Designing a minibinder against a bacterial pentapeptide repeat-containing protein

The target is a bacterial pentapeptide repeat-containing protein.

Target sequence: MDQADFLDDPIFHHLRNNNVEKFSQEMMRRGKVVLEGANFRGVDFQAFPLDTLFLKACYLRDANLRGCDIRHWDLEGSSIHHARIGGTYFPDDVEPDELMMSHTLGTRIRARLNHRVVVGATRKKPAEGA

Starting binder sequence: PTPEERREYLRQAEDSQDDARKVAEHVQQKKSQNPSDEDREEIRQFEQIYQRLQQKHRALLELAYGPNYFDQ

The two are predicted to dock like this:
């Protein structure tokens, strides 16, 4: 079912109801909005201005993210299973493999852990020794 | 590494292996179902992902147990 978390936040409801006007009005009043752990299954983000909306660890199954700029979102722990992602700008810390696995297989994206392992690989020092 | 760091590396290694199993299963399913040209490109992409997951698994075990863990 669609039972992750349903938030008692007007922004969450405006997104789910495809109400761009009320979304924009509420965002103007609040400025920056962070939503964490919310169920956005099937939500159409395409027409919404997303630059001051920040998602963290959200469920984006079947969501429409086509053409969206979400480089500022925190996708750690998120799933984009079956999301529409043509032309989407994803955060730089998310490897293409994680996106592809999450999109096709529904895995949760692991951006921070993959980044740390990769970043450490080019050092001339062996394992730290301390 | 600290015991806490080793435990985290081993958890990550297990996650990479779990993902690799899912990827391999997906690839085998696609191969068995008379793949289209699009399916063949997807298979190639996931086979590459599988290889990188195995490399990650190996790197995480070396972080946990030392750089020579896989030596002879």
């Amino acid at each position: 079912m669609d039972q992750a978390d349903f938030l008692d936040d007007p922004i969450f409801h405006h997104l789910r109801n495809n109400n761009v006007e009320k979304f924009s009005q509420e965002m103007m009043r609040r400025g920056k909005v962070v939503l964490e752990g919310a169920n956005f299954r099937g939500v159409d983000f395409q027409a919404f201005p997303l630059d001051t909306l920040f998602l963290k660890a959200c469920y984006l199954r079947d969501a429409n993210l086509r053409g969206c700029d979400i480089r500022h979102w925190d996708l750690e722990g998120s799933s984009i299973h079956h999301a529409r992602i043509g032309g989407t700008y994803f955060p730089d810390d998310v490897e293409p493999d994680e996106l592809m696995m999450s999109h096709t297989l529904g895995t949760r994206i692991r951006a921070r852990l993959n980044h740390r392992v990769v970043v450490g690989a080019t050092r001339k020092k062996p394992a730290e020794g301390a | 590494p600290t015991p806490e760091e080793r435990r985290e590396y081993l958890r990550q290694a297990e996650d990479s292996q779990d993902d690799a199993r899912k990827v391999a299963e997906h690839v085998q399913q696609k191969k068995s179902q008379n793949p289209s040209d699009e399916d063949r490109e997807e298979i190639r992409q996931f086979e590459q992902i599988y290889q990188r997951l195995q490399q990650k698994h190996r790197a995480l075990l070396e972080l946990a147990y030392g750089p020579n863990y896989f030596d002879q």

All structures and changes in binding described here are computed predictions, not measurements.

What does D19V+V23I+Q45H do to the starting binder? In its first helix, D19 forms a salt bridge with the target's R110 and lies close to the like-charged E98, and both D19 and V23 touch the target's M101. Q45, in the second helix, rests on the target's M100.

Result: A predicted loss, so the starting design remains the current lead. The new side chains keep the methionine contacts, but the bridge from position 19 disappears, and the binder's L53 leaves M101. Valine may be too short and nonpolar to engage R110.

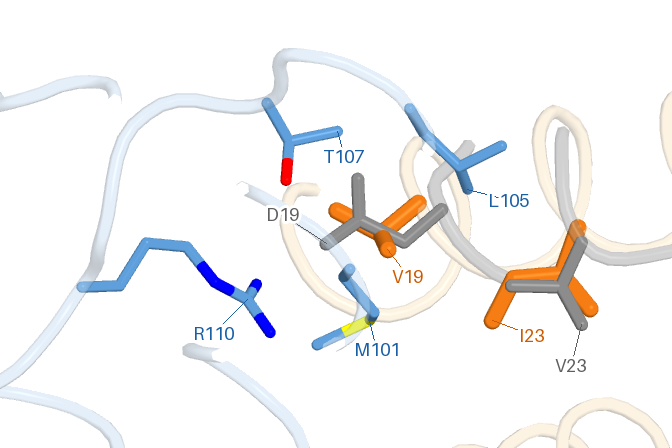
D19V and V23I near the target's M101, L105, T107 and R110, with old side chains in gray, new ones in orange and target residues in blue. Here and below, any dashes link polar atoms that lie close in one sampled model; the discussion ignores those that don't recur across predictions.

How does Q12H+D19Y+E41R compare? The binder's Q12, in the first helix, touches the target's L113, and D19 sits among the target's E98, M101 and R110. E41, in the second helix, has no lasting contact.

Result: This variant is predicted to boost binding and becomes the current lead, carrying all three mutations forward. Y19 lies against the target's M101, T107 and R110 and hydrogen-bonds to the R108 backbone. H12 keeps L113 and adds packing and a backbone hydrogen bond with R110, while R41 stays clear. The binder's S16 now bonds to R110 and K56 pairs with the target's E95, though D15 loses its bridge to R110. A broad, neutral ring at 19 plausibly fills space and relieves repulsion from E98, but H12 may share the credit.

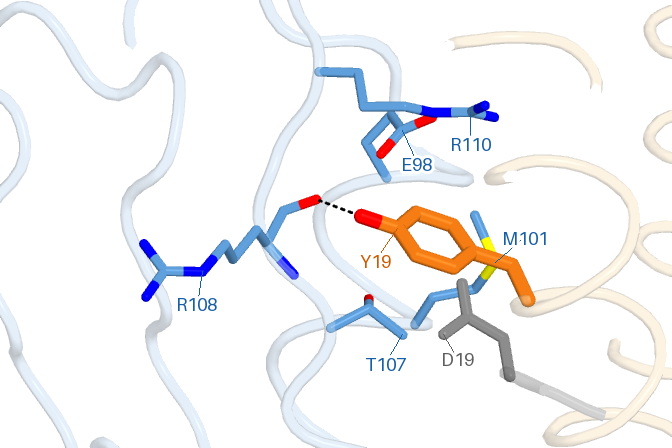
D19Y with the target's E98, M101, T107, R108 and R110.

What follows from V23I+I49E+K56R? V23 touches the target's M101, and I49, in the second helix, nestles against the target's D97, M100 and M101. Farther along, K56 pairs with the target's E95, bonds to N114, touches V117 and lies near the like-charged R110.

Result: A large predicted loss. I23 keeps M101, but E49 loses M100 and puts a negative charge beside D97. R56 pairs with the target's E98 instead of its former partners. Placing an acid between methionines and another acid is a likely cost.

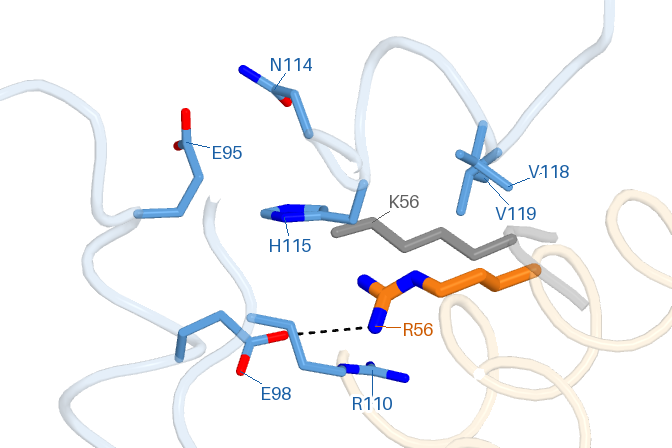
K56R with the target's E95, E98, R110 and N114.

What about H12D+I49R+E62D? H12 engages the target's R110 and L113, I49 covers the target's D97, M100 and M101, and E62, late in the second helix, has no steady partner.

Result: Predicted binding drops sharply, and no reliable bound arrangement emerges. Although arginine could in principle pair with D97, position 49 may need a nonpolar side chain for the methionines. H12D could also contribute.

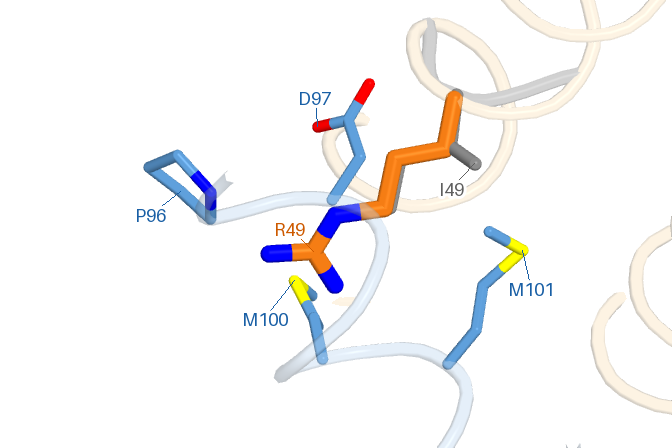
I49R overlaid on the earlier design's pose, beside the target's P96, D97, M100 and M101.

How does the binder respond to Q45F+F46L+R52A in its second helix? Q45 touches the target's M100, F46 spans the target's M100, M101, T104 and L105, and R52 forms a salt bridge with the target's D97.

Result: The variant is predicted to diminish binding greatly, leaving its placement uncertain. Alanine cannot make the salt bridge, and the aromatic ring moves from 46 to 45. Any of these changes, or their combination, could be responsible.

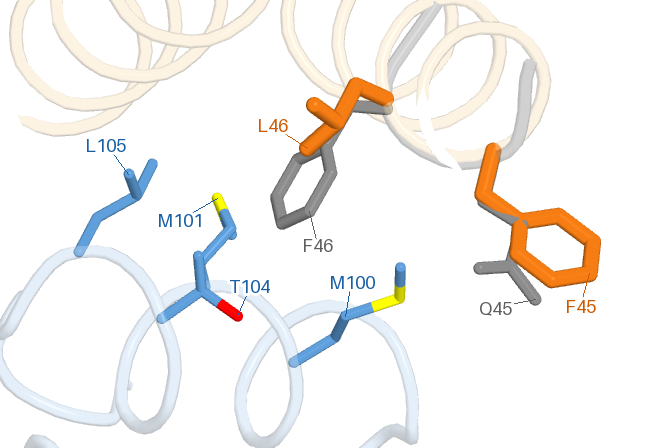
F46L and Q45F overlaid on the earlier design's pose, near the target's M100, M101, T104 and L105.

What is the effect of E8R+H12Q+V23F in the first helix? E8 and H12 both touch the target's L113, H12 also engages the target's R110, and V23 meets the target's M101.

Result: The predicted loss is large, with no dependable pose. Glutamine at 12 is compatible with a bound pose in the starting design, so suspicion falls more on a bulky F23 crowding the interface or on the charge reversal at 8.

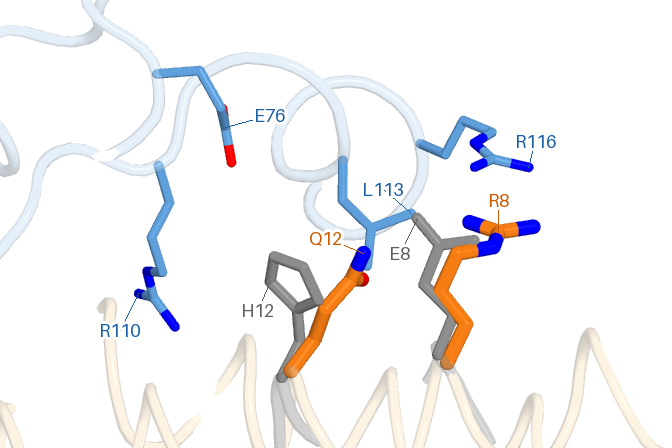
H12Q and E8R overlaid on the earlier design's pose, near the target's E76, R110, L113 and R116.

Where does E8L+Y9W+L63M leave the design? E8 and Y9, early in the first helix, both lean on the target's L113. L63, late in the second, only grazes the target's V117.

Result: Predicted binding is essentially unchanged, and the current lead stays. L8 and M63 make no steady contact, and W9 just brushes L113. These peripheral contacts appear to contribute little.

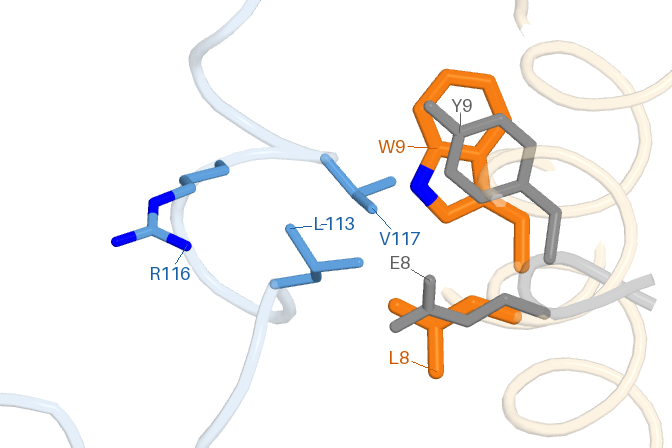
Y9W and E8L near the target's L113, R116 and V117.

What happens with Y19V+V23D+L53F? All three original residues touch the target's M101, with L53 reaching it from the second helix. Y19 also engages the target's T107, R108 and R110.

Result: A large predicted loss, and the binder finds no convincing position. Removing a ring, introducing a charge and adding bulk around the same methionine probably spoils the nonpolar fit, though the effects cannot be separated.

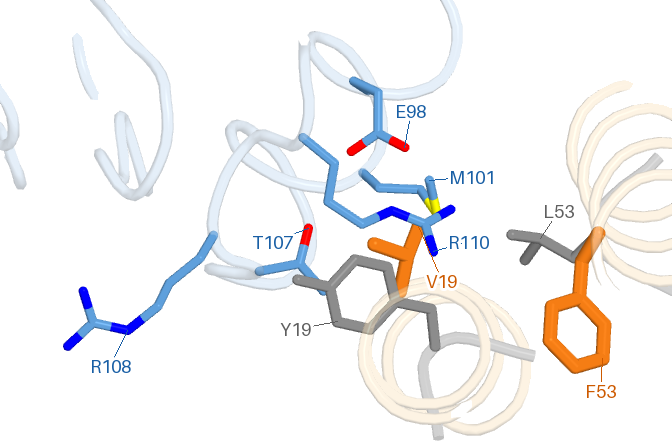
Y19V and L53F overlaid on the earlier design's pose, near the target's M101, T107, R108 and R110.

How does S16N+H26Y+E62Y fare? In the first helix, S16 hydrogen-bonds to the target's R110, and H26 rests on the target's T104 and L105. E62 has no regular contact.

Result: It is predicted to diminish binding. N16 and Y26 keep the same partners, and Y62 finds none. However, the binder's H12 loses its backbone bond with R110 while picking up the target's N114, and F46 leaves L105. The larger ring at 26 may disturb nearby packing.

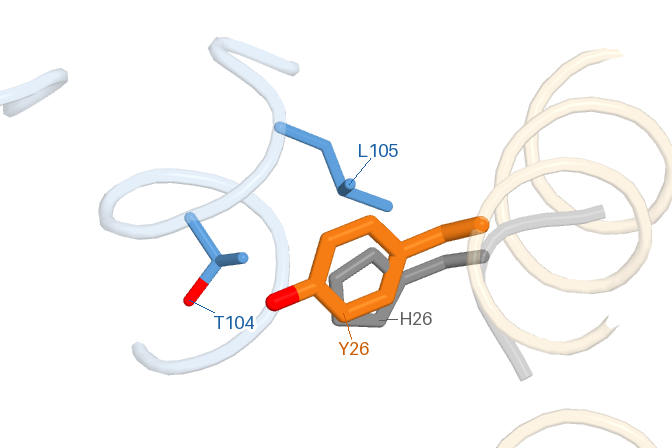
H26Y beside the target's T104 and L105.

What does H12F+F46L+I49H bring? H12 contacts the target's R110 and L113. F46 and I49 share the target's M100 and M101, with F46 extending to T104 and L105, and I49 to D97.

Result: Predicted binding falls steeply, and no trustworthy pose remains. This is another polar replacement for I49 accompanying a large loss, which suggests that the methionines favor a hydrocarbon side chain there. The other mutations may add to the cost.

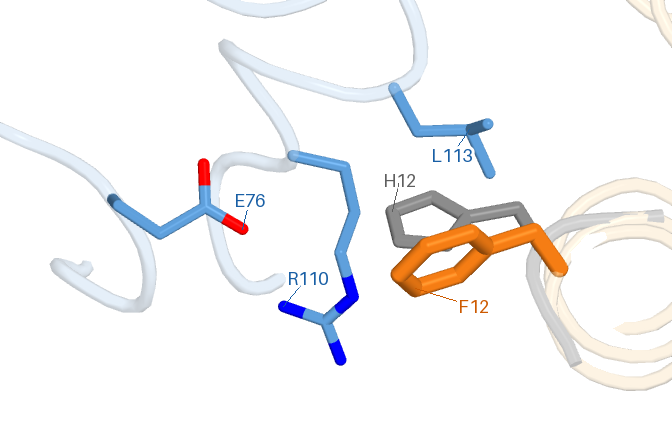
H12F near the target's E76, R110 and L113.

How does H12N+S16N+E62R affect the interface? H12 and S16 both hydrogen-bond with the target's R110, H12 also packs against R110 and L113, and E62 is free of steady contacts.

Result: There is no appreciable predicted change, so nothing is carried forward. N12 retains only L113, N16 still bonds to R110, and R62 stays unengaged. The contacts between position 12 and R110 seem dispensable here. Tolerance of N16 also points toward H26Y or E62Y as the cause of the earlier loss with S16N.

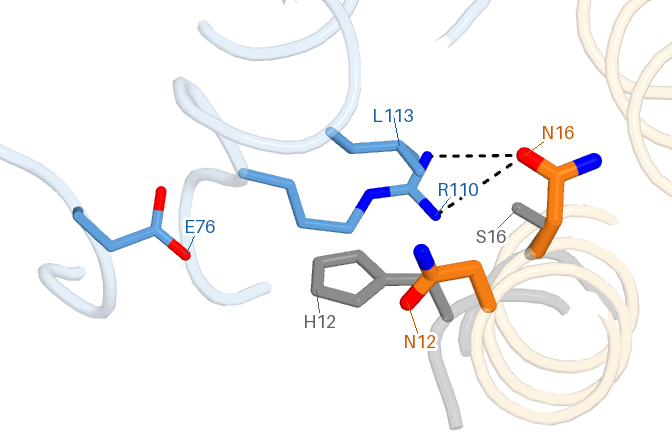
H12N and S16N near the target's E76, R110 and L113.

What comes of V23L+F46L+K56M? V23 touches the target's M101, F46 covers the target's M100, M101, T104 and L105, and K56 contacts the target's E95, N114 and V117.

Result: Predicted binding holds about level, and the current lead is kept. The binder shifts: L23 meets the target's L105, L46 keeps only M100, and M56 lies on L113 and H115. The binder's A59, L60 and L63 all reach the target's V118, which may compensate for lost contacts. F46L is therefore tolerated in at least one setting.

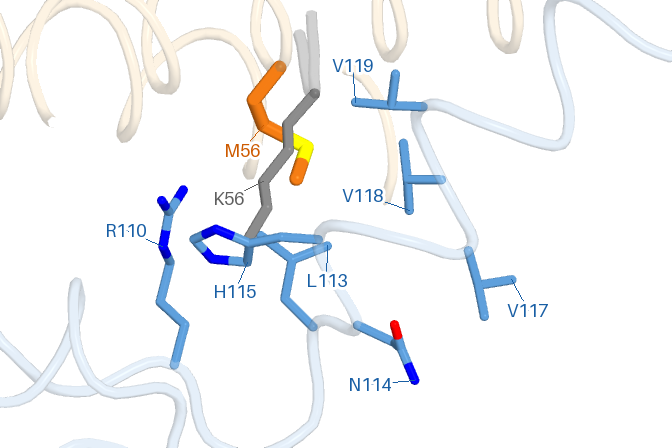
K56M near the target's L113, N114, H115 and V118.

What about S16D+Q55F+K56Y? S16 bonds to the target's R110. In the second helix, Q55 has no steady partner, while K56 engages the target's E95, N114 and V117.

Result: The prediction is about even with the current lead, which stays, and the pose again moves. D16 forms a salt bridge with R110, Y56 rests on the target's H115 and V119, and F55 finds no partner. The target's loop here appears to accept nonpolar packing in place of lysine's polar contacts, without a net benefit.

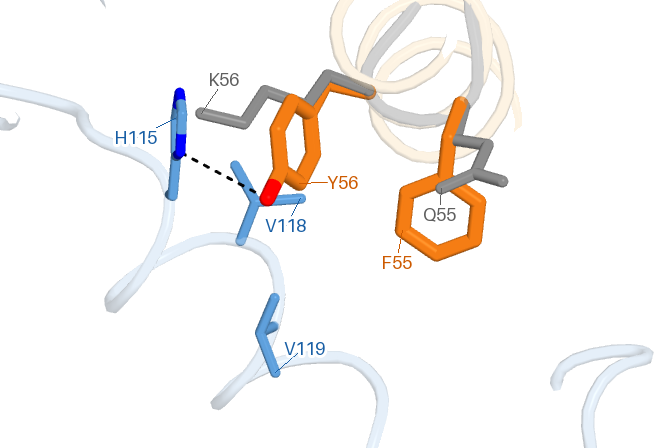
K56Y and Q55F near the target's H115, V118 and V119, with the old binder overlaid on the new pose.

How does E42Y+H57Y+L60F, all in the second helix, turn out? E42 skims the target's T104, H57 has no stable contact, and L60 sits on the target's V117.

Result: A predicted gain makes this the current lead, with all three mutations retained. F60 reaches both L113 and V117, while Y42 still only skims T104 and Y57 stays unengaged. The binder's H12 adds the target's N114, and Q55 now touches V119 and bonds to the G120 backbone, though F46 loses L105. A ring spanning neighboring nonpolar residues is the likeliest explanation, although L60F is not tested alone.

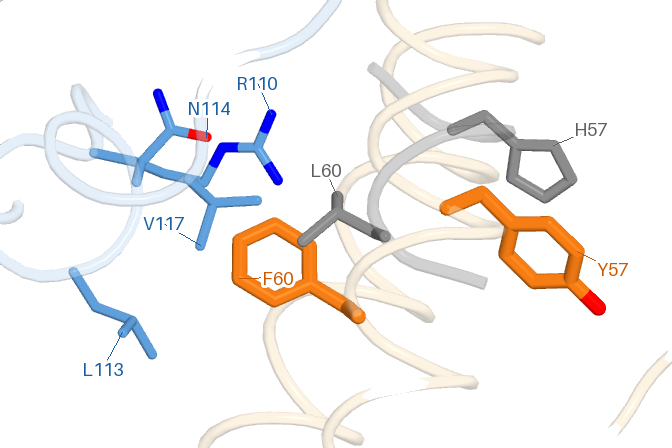
L60F and H57Y near the target's R110, L113, N114 and V117.

What is expected from R52K+F60L+L63R? R52 pairs with the target's D97, F60 spans the target's L113 and V117, and L63 is marginally in touch with V117.

Result: A predicted loss. K52 preserves the salt bridge and R63 still grazes V117, but L60 holds only L113. The binder's E8 and Y9 also lose L113. This fits a useful role for the ring at 60, without clearing the other mutations.

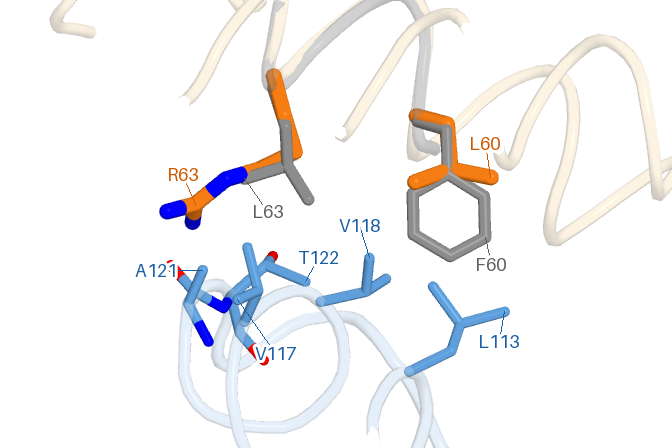
F60L and L63R near the target's L113, V117 and V118, with the old binder overlaid on the new pose.

How does D15H+Y19Q+I49K perform? D15, in the first helix, makes slight contact with the target's R110. Y19 engages the target's M101, T107, R108 and R110, and I49 lies against the target's D97, M100 and M101.

Result: Binding is predicted to diminish greatly, with no settled pose. Both side chains replaced beside M101 become more polar and flexible, which probably undermines the center of the interface.

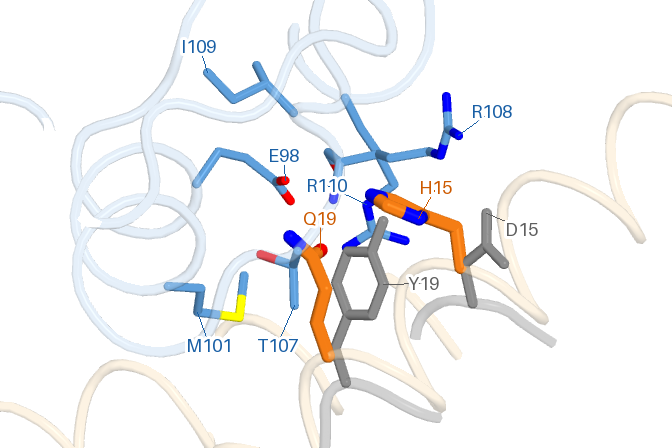
Y19Q and D15H overlaid on the earlier design's pose, near the target's M101, T107, R108 and R110.

What changes with E8D+H12R+F60H? All three original residues touch the target's L113. H12 also engages the target's R110 and N114, and F60 the target's V117.

Result: Predicted binding stays much the same, and the current lead stands. D8 loses contact and H60 hardly reaches L113. R12, however, forms a salt bridge with the target's E76 and bonds to the A111 backbone, and the binder's R11 also pairs with E76. These polar additions may offset the reduced packing at 60.

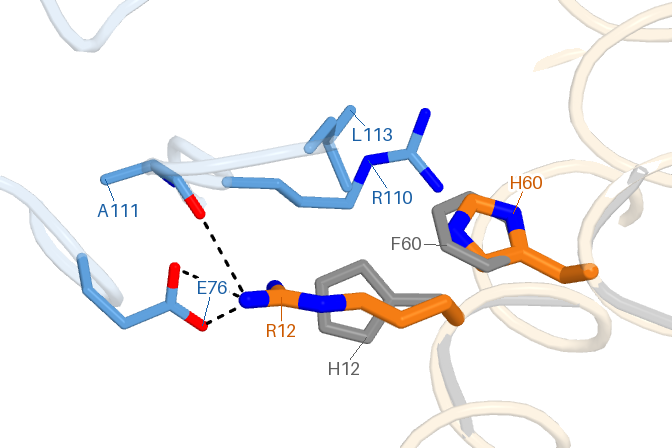
H12R and F60H near the target's E76, R110, A111 and L113, with the old binder overlaid on the new pose.

What does Y19N+H26Y+Q55E do? Y19 contacts the target's M101, T107, R108 and R110, H26 lies on the target's T104 and L105, and Q55 engages the target's V119 and G120.

Result: The variant is predicted to diminish binding. N19 keeps only M101 and T107, Y26 retains its partners, and E55 disengages. The binder's D15 regains its bridge to R110, but H12 and S16 lose their hydrogen bonds there. Asparagine probably lacks tyrosine's reach, and H26Y again accompanies a loss.

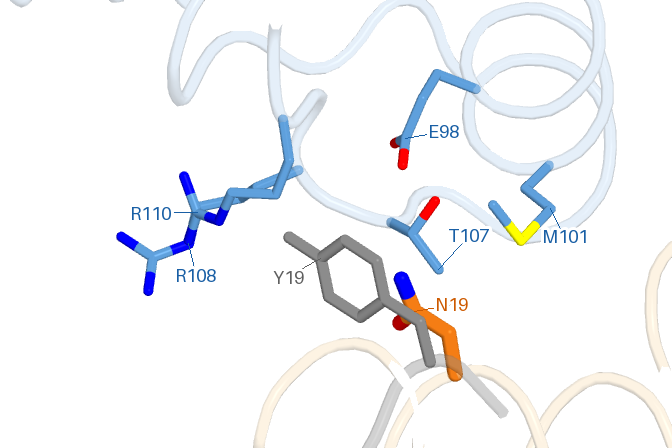
Y19N with the target's E98, M101, T107, R108 and R110.

How does Y9L+S16T+L53M compare with the current lead? Y9 touches the target's L113, S16 bonds to the target's R110, and L53 meets the target's M101.

Result: A predicted loss. Each replacement keeps its partner, so the direct contacts do not explain the outcome. Elsewhere, the binder's H12 leaves the target's N114 and Q55 leaves V119 and G120, while L63 settles on V117, perhaps reflecting a subtle change in fit.

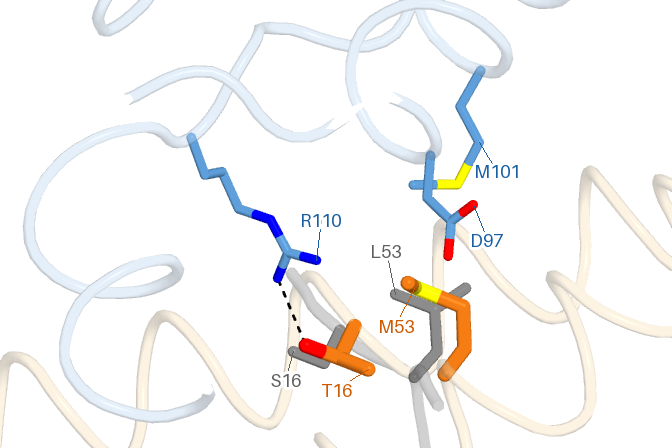
L53M and S16T near the target's D97, M101 and R110.

The best design overall carries Q12H+D19Y+E41R+E42Y+H57Y+L60F. It shows a large predicted gain over the start, and its interface is modelled with confidence.

Final binder sequence: PTPEERREYLRHAEDSQDYARKVAEHVQQKKSQNPSDEDRRYIRQFEQIYQRLQQKYRAFLELAYGPNYFDQ

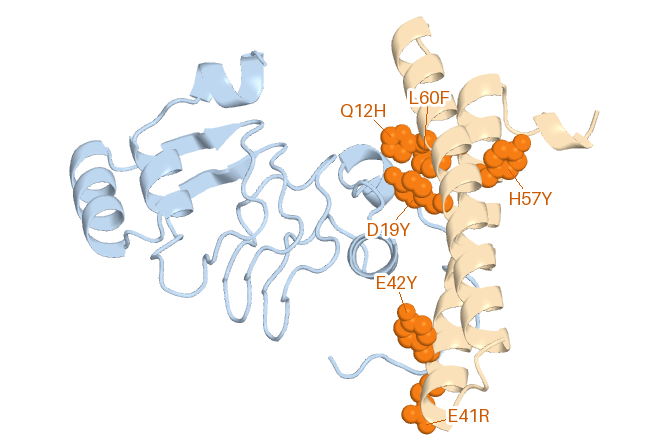
The final complex, with the target in pale blue, the binder in pale orange and side chains that differ from the start as orange spheres.

The predictions favor a binder that covers the target's M100 and M101 with well-fitted, largely nonpolar side chains: isoleucine at 49, leucine at 53, a modest aliphatic residue at 23 and phenylalanine at 46, where leucine is only sometimes tolerated. Tyrosine at 19 links this patch to the target's R108 and R110, and phenylalanine at 60 covers the target's L113 and V117.

Around that core, the predictions favor a small hydrogen-bonding residue at 16 for the target's R110, histidine at 26, arginine at 52 for the target's D97, and glutamine at 55 for the target's V119 and G120. Histidine, asparagine or arginine can serve at 12. Lysine at 56 pairs with the target's E95, while methionine or tyrosine there comes with a shifted pose.

The changes to avoid are charged or polar residues at 49, smaller residues at 19, an acid or a ring at 23, and tyrosine at 26. Each appears only in variants with predicted losses, though always alongside other mutations, so the recurring patterns deserve more weight than any single comparison.